# Redesigning a minibinder against sigma-70

The starting design is an 80-residue minibinder that lays two helices against RNA polymerase subunit sigma-70 from Micrococcaceae.

Target sequence, possibly a single domain: MQPELKLLEDTVRPPQTVEERFSTFYKQHYWMVLRYAERRISSHETARDLASETFRVAWGKFAEAEPAGLAYLYQTCKNLIGNEYRRQLRVAALEVKLRHCPDRSAGDEHSVQLREAMLSMREAEREILYLTYWEELSAQQLAKLLGCSQEAAWARVSRARKSLKHILRNGGHHV

Starting binder: MTKEELAEEIIEEVRYNLYVLYDYILDYLINYMVVHDEDDDDDDDEEEYYKRVKKIRKILRKEFNKLADYAIYEVRKLFN

Predicted complex (target, then binder):
């Protein structure tokens, strides 16, 4: 180890710059935010833009409050998605469909069944399942995002999962 | 476009596509758990379901991160 590196190790220092801390934060979370947007926006290009904008907004807050992580990013992205929906309504762009590249859906019956079931769910139920099982929020983070107790959050998740189970079971009987 | 810029573009595409594949496997896992559990208690401990999914998801993410790190290392090596 060169002397310069030993000196750095001997000196207790915070990360060198806010930019370096943000870069690490970005790398840790980018794909989660992109996938969050892609589940809610049919255009991959628009979803990628919203994910990028989410981190641009987060940069403005990062130095002040040390973002809490994934829940903050999702709240920011949720707000940007809401703005995008309102923009699309003003342009009369009702082409916002959950139409995706079908590269994985063509070969797997189970994945197609799950996607169709999720799309047929009420938005609130679909949202809470995404947040819990795909988007990896803790019970505490989920409760904070939903504005309810952790116990109430779990009750909502359970109800939504049972709705999904019911939909999947009925889909299997209609051969 | 510089070699370094091309390498970073390829790396970003690799990273993105690995995350898409991870998400597909997660869909499969969740579908299995929802369907497989139809005989369970009506008062299901939802937190216990969450913990099981989280454990498997953590393992999968760890293995996908290793694969991504290896692939990125190999791409960078091609452009040195």
């Amino acid at each position: 180890m060169q002397p310069e590196l030993k000196l750095l190790e001997d000196t207790v220092r915070p990360p060198q710059t806010v930019e370096e801390r943000f870069s690490t934060f970005y790398k840790q979370h980018y794909w989660m935010v992109l996938r969050y947007a892609e589940r809610r926006i049919s255009s991959h290009e628009t979803a990628r833009d919203l994910a990028s904008e989410t981190f641009r907004v987060a940069w403005g807050k990062f130095a002040e409050a040390e973002p809490a992580g994934l829940a903050y990013l999702y709240q920011t992205c949720k707000n940007l998605i809401g703005n995008e929906y309102r923009r699309q309504l003003r342009v009369a762009a009702l082409e916002v469909k959950l139409r995706h590249c079908p590269d994985r859906s063509a070969g797997d019956e189970h994945s197609v069944q799950l996607r169709e079931a999720m799309l047929s769910m009420r938005e609130a139920e679909r949202e809470i399942l995404y947040l819990t099982y795909w988007e990896e929020l803790s019970a505490q983070q989920l409760a904070k995002l939903l504005g309810c107790s952790q116990e109430a959050a779990w009750a909502r998740v359970s109800r939504a999962r049972k709705s999904l189970k019911h939909i999947l079971r009925n889909g299997g009987h209609h051969v | 476009m510089t070699k370094e810029e091309l390498a970073e573009e390829i790396i970003e595409e690799v990273r993105y596509n690995l995350y898409v594949l991870y998400d597909y496997i997660l869909d499969y896992l969740i579908n299995y758990m929802v369907v497989h559990d139809e005989d369970d208690d009506d008062d299901d401990d939802e937190e216990e379901y969450y913990k099981r999914v989280k454990k498997i998801r953590k393992i999968l993410r760890k293995e996908f991160n290793k694969l991504a790190d290896y692939a990125i290392y190999e791409v960078r090596k091609l452009f040195n």

Along the binder's first helix, Tyr16 and Tyr19 meet a patch around target Trp31 and Leu34, Asp23 pairs with target Arg35 and Arg39, and Leu26 and Ile30 rest against target Trp134. The second helix covers target Tyr133, Glu136, Trp154 and Arg161.

All structures and binding outcomes here are computational estimates, not measurements. Each mutant is built from, and compared with, the best design so far, called the reference. Residues belong to the binder unless marked as the target's.

## 1. p.Tyr24Asn, p.Glu47Lys and p.Tyr49Glu

Predicted binding is essentially unchanged, and the starting design remains the reference. Asn24 gives up the tyrosine's hydrogen bond to target Asp108, while Glu49 turns a packing contact with target Arg161 into a salt bridge. Lys47 still lies against target Trp154. The gains and losses may cancel.

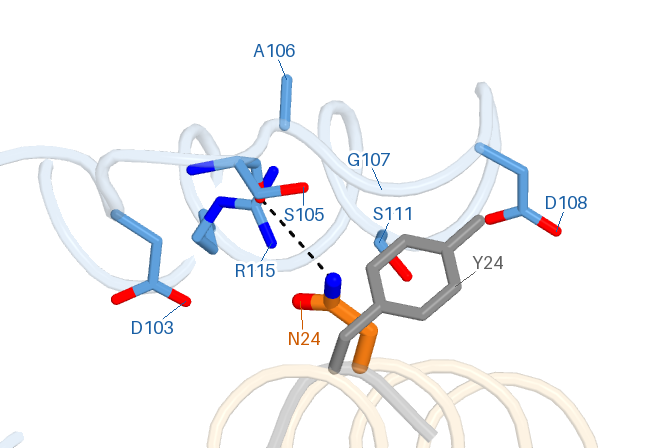
The p.Tyr24Asn site, with the old side chain gray, the new one orange, and target residues including Asp108, Ser111 and Arg115 blue. These views use one predicted model apiece and draw its polar contacts as dashes; some don't hold up in repeat predictions, and the text doesn't count them.

## 2. p.Arg15Gln and p.Asn31Tyr

This pair is predicted to strengthen binding and is carried forward. Where Asn31 only grazed target His110, Leu114 and Leu168, Tyr31 settles against them and hydrogen bonds to target Gln113. The larger ring plausibly fills space that asparagine left open. Gln15 gains contact with target Trp31, so either replacement could contribute.

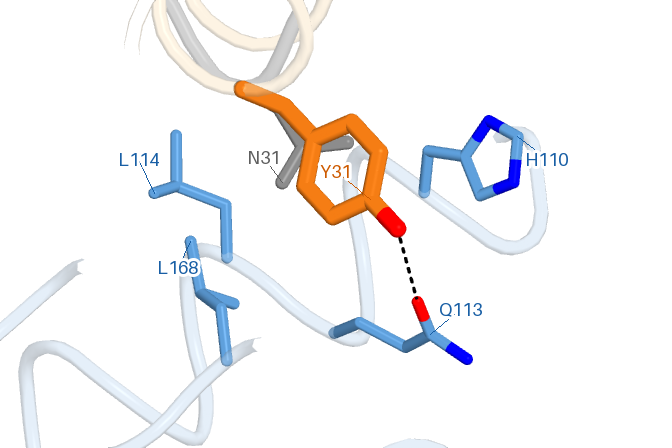
The p.Asn31Tyr replacement beside target His110, Gln113, Leu114 and Leu168.

## 3. p.Val35Tyr, p.Val53Tyr and p.Arg57Gln

The modelled interface improves, making this mutant the reference. Tyr35 extends its packing from target Leu168 to Arg169. Gln57 trades a salt bridge with target Glu136 for a hydrogen bond and releases the backbone of target Tyr133, which Tyr53 now bonds to instead. The tyrosines' longer reach may outweigh the lost charge pair.

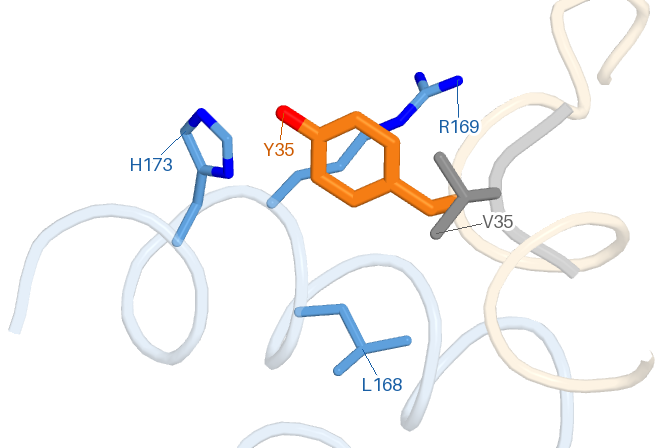
The p.Val35Tyr replacement with target Leu168, Arg169 and His173.

## 4. p.Tyr28Thr and p.Glu47Lys

These replacements are computed to be roughly neutral and are not kept. Thr28 hydrogen bonds to target Asp108, and Lys47 adds a salt bridge to target Glu151. Possibly offsetting this, Asp37 loses its bridge to target Lys165, and Glu46 loses contact with target Val157 and Ser158.

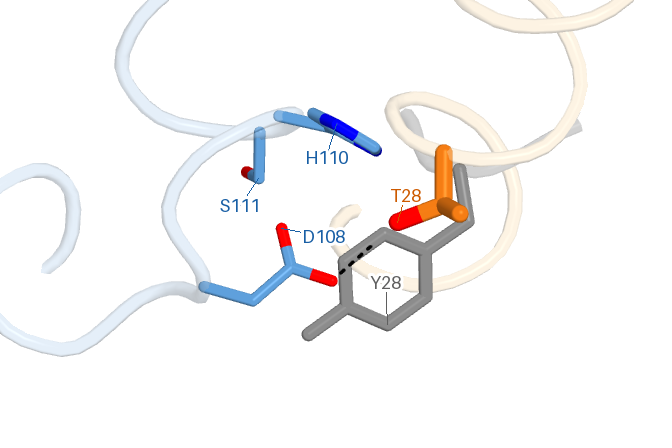
The p.Tyr28Thr replacement near target Asp108, His110 and Ser111.

## 5. p.Tyr24Glu and p.Tyr53Ile

Binding is predicted to weaken, so the reference stands. Tyr24 lay against target Arg115, but Glu24 forms no salt bridge there and only brushes target Arg104 and Ser105. Ile53 still meets target Tyr133 but has no hydroxyl to bond to its backbone. Either loss could matter.

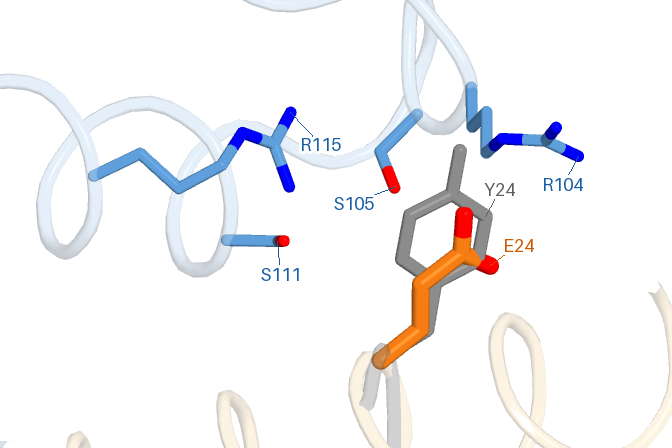
The p.Tyr24Glu replacement among target Arg104, Ser105, Ser111 and Arg115.

## 6. p.Glu12Ile, p.Tyr16Ile and p.Tyr19Trp

The modelled interface deteriorates sharply, and the mutant is dropped. Tyr16 had nestled among target Trp31, Leu34, Glu38 and His44, hydrogen bonding to the glutamate, while Glu12 paired with target Arg48. Neither isoleucine holds a lasting contact. Trp19 leaves target Trp31, Met32 and Arg35 for target Glu38, and the binder shifts position. This patch seems to need a particular shape and polarity that hydrophobicity alone cannot supply.

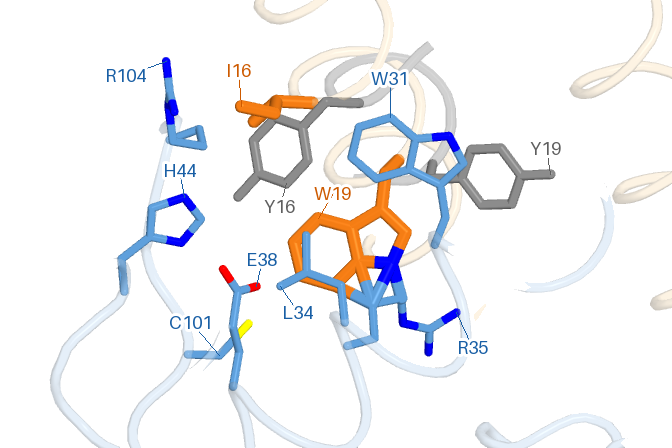
The p.Tyr16Ile and p.Tyr19Trp replacements with target Trp31, Leu34, Arg35, Glu38 and His44.

## 7. p.Tyr28Val and p.Ile30Pro

This combination is computed to be strongly unfavorable and is discarded. The binder can no longer be placed reliably, so there are no new contacts to interpret. Ile30 had sat against target Leu114, Tyr133 and Trp134. Proline lacks the backbone NH that a helix relies on, making it the likelier cause, though position 28 changes too.

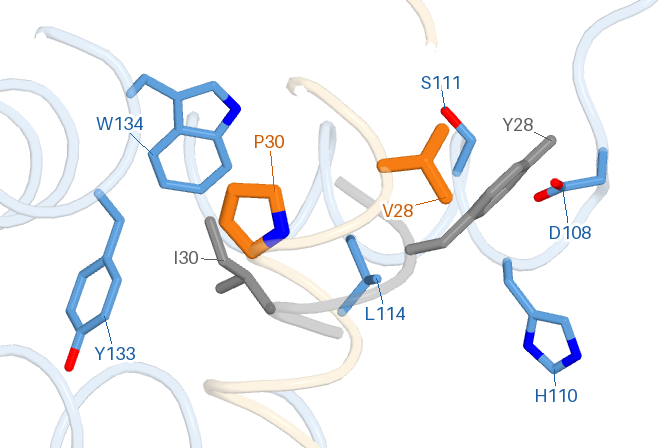
The p.Ile30Pro and p.Tyr28Val sites with target Asp108, Leu114, Tyr133 and Trp134.

## 8. p.Tyr24Ser, p.Ile30Leu and p.Glu46Pro

Together these are predicted to weaken binding, and none is retained. Ser24 makes a backbone hydrogen bond to target Ser111 but loses the ring's contact with target Arg115. Leu30 exchanges target Leu114 for Leu164. Pro46 forfeits the salt bridge to target Arg161, and Asp37 loses its bridges to target Arg161 and Lys165. Poorer charge pairing along this basic helix is a plausible cost.

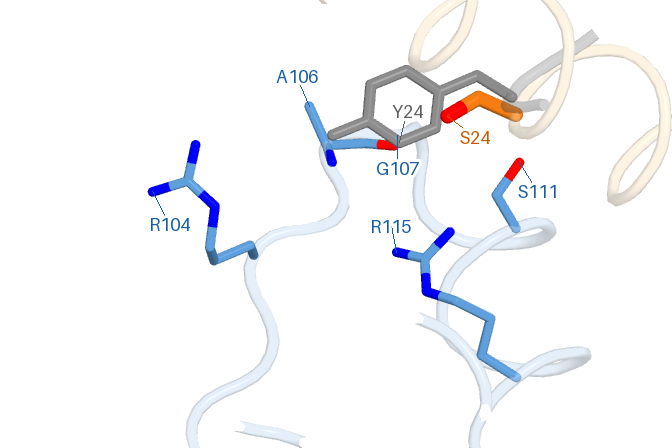
The p.Tyr24Ser replacement near target Ala106, Gly107, Ser111 and Arg115.

## 9. p.Glu12Asp, p.Asp23Tyr and p.Tyr31Phe

The mutant is computed to be unfavorable, leaving the reference in place. The shorter Asp12 no longer reaches target Trp31 or Arg48. Tyr23 offers packing in place of salt bridges to target Arg35 and Arg39, and Phe31 cannot hydrogen bond to target Gln113. Tyr16 also loses its bond to target Glu38. With several polar interactions gone at once, no single replacement can be blamed.

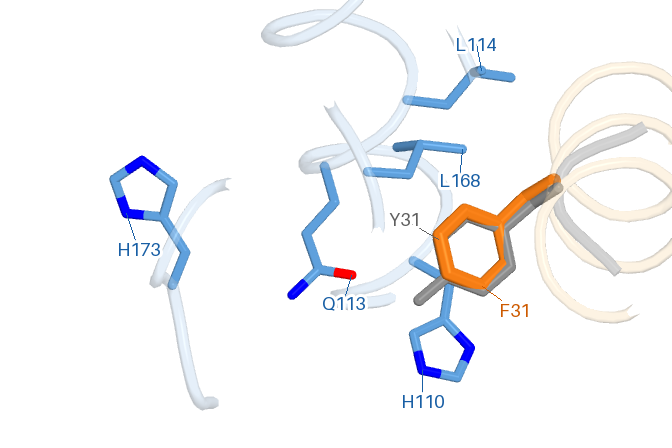
The p.Tyr31Phe replacement beside target His110, Gln113, Leu114 and Leu168.

## 10. p.Asp27Glu, p.Tyr28Ser and p.Asp44Glu

This set is computed to be favorable and becomes the reference. Glu27 keeps the hydrogen bond to target Ser111 and the salt bridge to target Arg115, and now lies against target Trp134 instead of hydrogen bonding to it. Ser28 offers target Asp108 a hydrogen bond where a ring had rested. These changes may suit the partly polar surface well enough to offset Glu44, which loses the salt bridge to target Lys162.

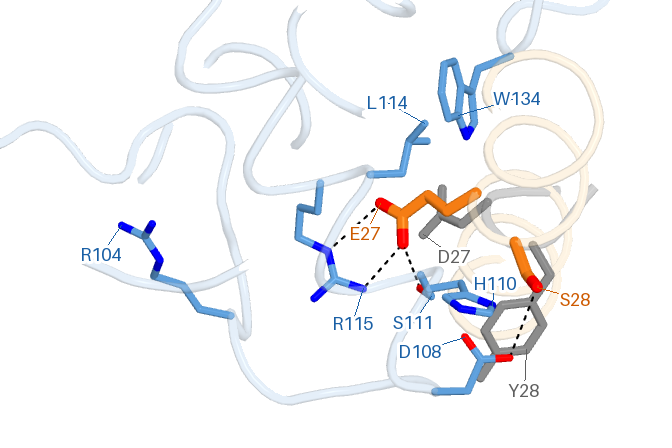
The p.Asp27Glu and p.Tyr28Ser replacements with target Asp108, Ser111, Leu114, Arg115 and Trp134.

## 11. p.Glu12Asp and p.Tyr32Lys

Here the modelled interface deteriorates, and the pair is set aside. Asp12 still touches target Trp31. Lys32 preserves a hydrogen bond to target His110 but not the tyrosine's packing, suggesting that the ring is useful. Farther away, Leu26 loses contact with target Trp134, which may also contribute.

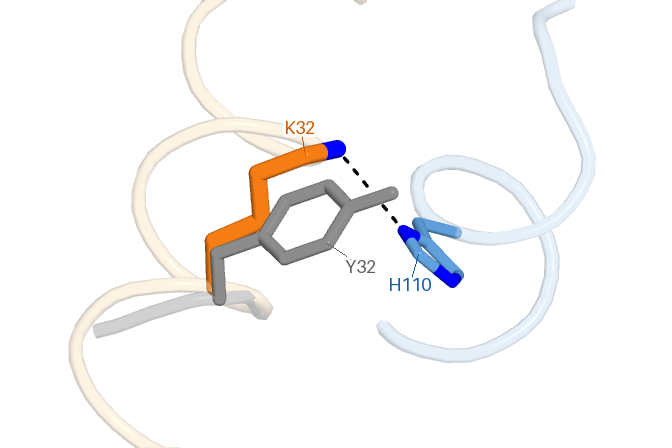
The p.Tyr32Lys replacement next to target His110.

## 12. p.Glu27Met and p.Glu47Met

The two methionines are predicted to weaken binding and are not adopted. Met47 meets target Trp154 as glutamate did. Met27 retains much of the old packing but loses both the hydrogen bond to target Ser111 and the salt bridge to target Arg115. The missing carboxylate at position 27 is the likeliest explanation.

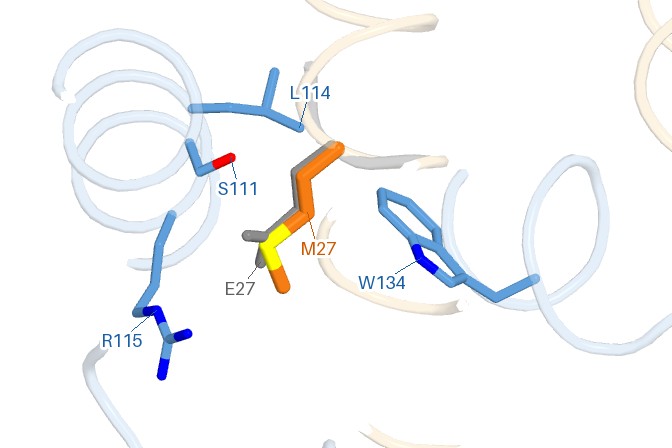
The p.Glu27Met replacement among target Ser111, Leu114, Arg115 and Trp134.

## 13. p.Val34Ile and p.Tyr50Leu

The computed effect is unfavorable, so the reference holds. Ile34 has the same neighbors as valine: target Arg161, Leu164, Lys165 and Leu168. Leu50 stays against target Thr132 and Trp154 but cannot make the tyrosine's hydrogen bond to the backbone of target Leu137. That loss may explain the result, although crowding by Ile34 cannot be excluded.

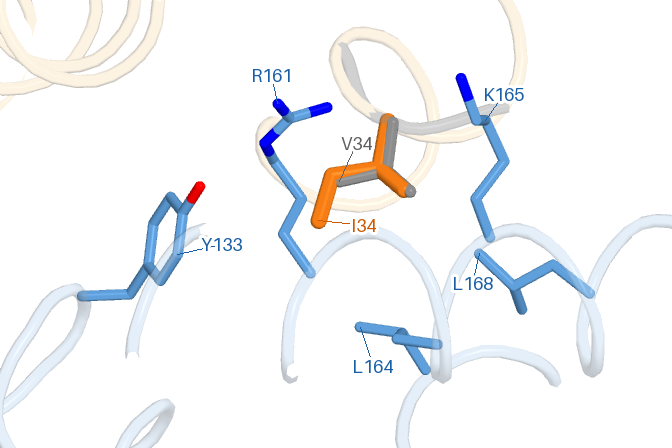
The p.Val34Ile replacement with target Arg161, Leu164, Lys165 and Leu168.

## 14. p.Tyr19Glu, p.His36Tyr and p.Glu46Gln

With these three, the modelled interface deteriorates, and none is carried forward. Glu19 stays by target Trp31 and Arg35 but loses target Met32. Gln46 reduces the salt bridge with target Arg161 to a hydrogen bond and loses contact with target Trp154 and Val157. Position 36 only skims target Arg169 with either side chain.

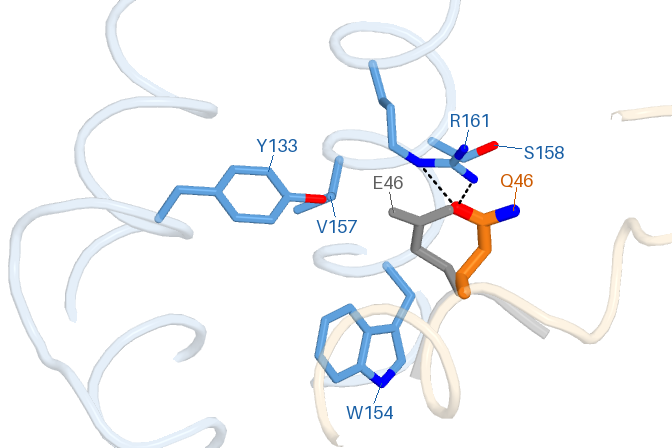
The p.Glu46Gln replacement near target Trp154, Val157, Ser158 and Arg161.

## 15. p.Tyr19Glu and p.Glu46Gln

This pair is also predicted to weaken binding and is not kept, so the previous decline does not require p.His36Tyr. Glu19 again loses target Met32, and Gln46 again lacks the salt bridge to target Arg161, though it keeps target Trp154 this time. The ring at 19, the charge at 46, or both appear to matter.

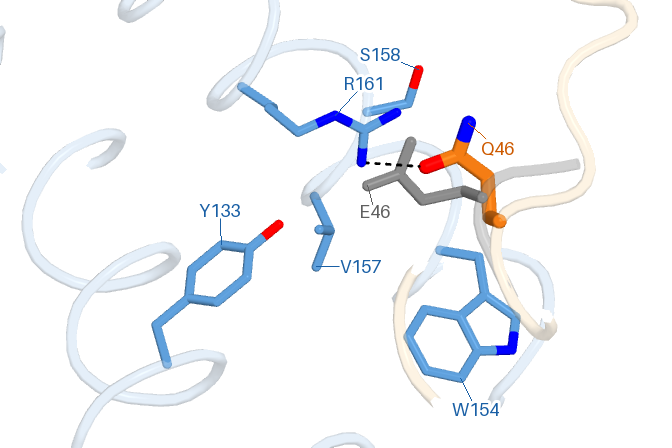
The p.Glu46Gln site with target Tyr133, Trp154, Val157, Ser158 and Arg161.

## The final design

Mutant 10 is the best overall, with a confidently modelled interface and a large predicted improvement over the start. It carries p.Arg15Gln, p.Asp27Glu, p.Tyr28Ser, p.Asn31Tyr, p.Val35Tyr, p.Asp44Glu, p.Val53Tyr and p.Arg57Gln.

Final binder: MTKEELAEEIIEEVQYNLYVLYDYILESLIYYMVYHDEDDDDDEDEEEYYKRYKKIQKILRKEFNKLADYAIYEVRKLFN

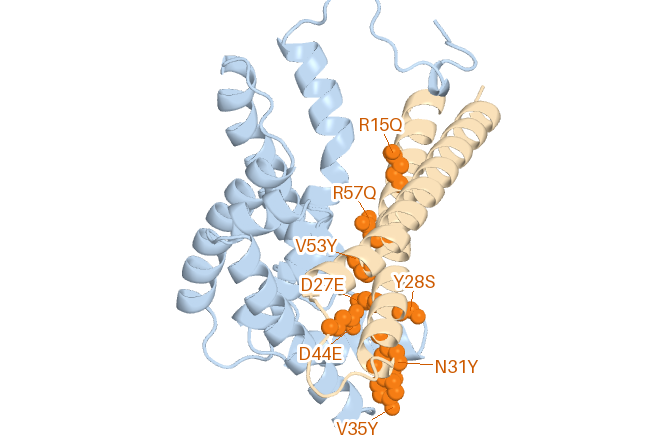
The final complex, with the target pale blue, the binder pale orange, and side chains that differ from the start as orange spheres.

## What this target wants from a binder

The predictions favor tyrosines where a ring can pack while its hydroxyl finds a partner: Tyr16 with target Glu38, Tyr31 with target Gln113, Tyr32 with target His110, and Tyr50 and Tyr53 with the target backbone. Tyrosines at 19, 24 and 35 add packing, while aliphatic Leu26, Ile30 and Val34 cover the surface around target Trp134 and Leu164.

They also favor acidic side chains at 23, 27, 37 and 46, facing target Arg35, Arg39, Arg115, Arg161 and Lys165. At position 28, a small hydroxyl-bearing residue appears sufficient for target Asp108.

The models argue against putting proline in the interface helices, neutralizing paired carboxylates, and trading hydrogen-bonding tyrosines for purely hydrophobic residues. Because every mutant combines replacements, these patterns are better supported than the contribution of any single position.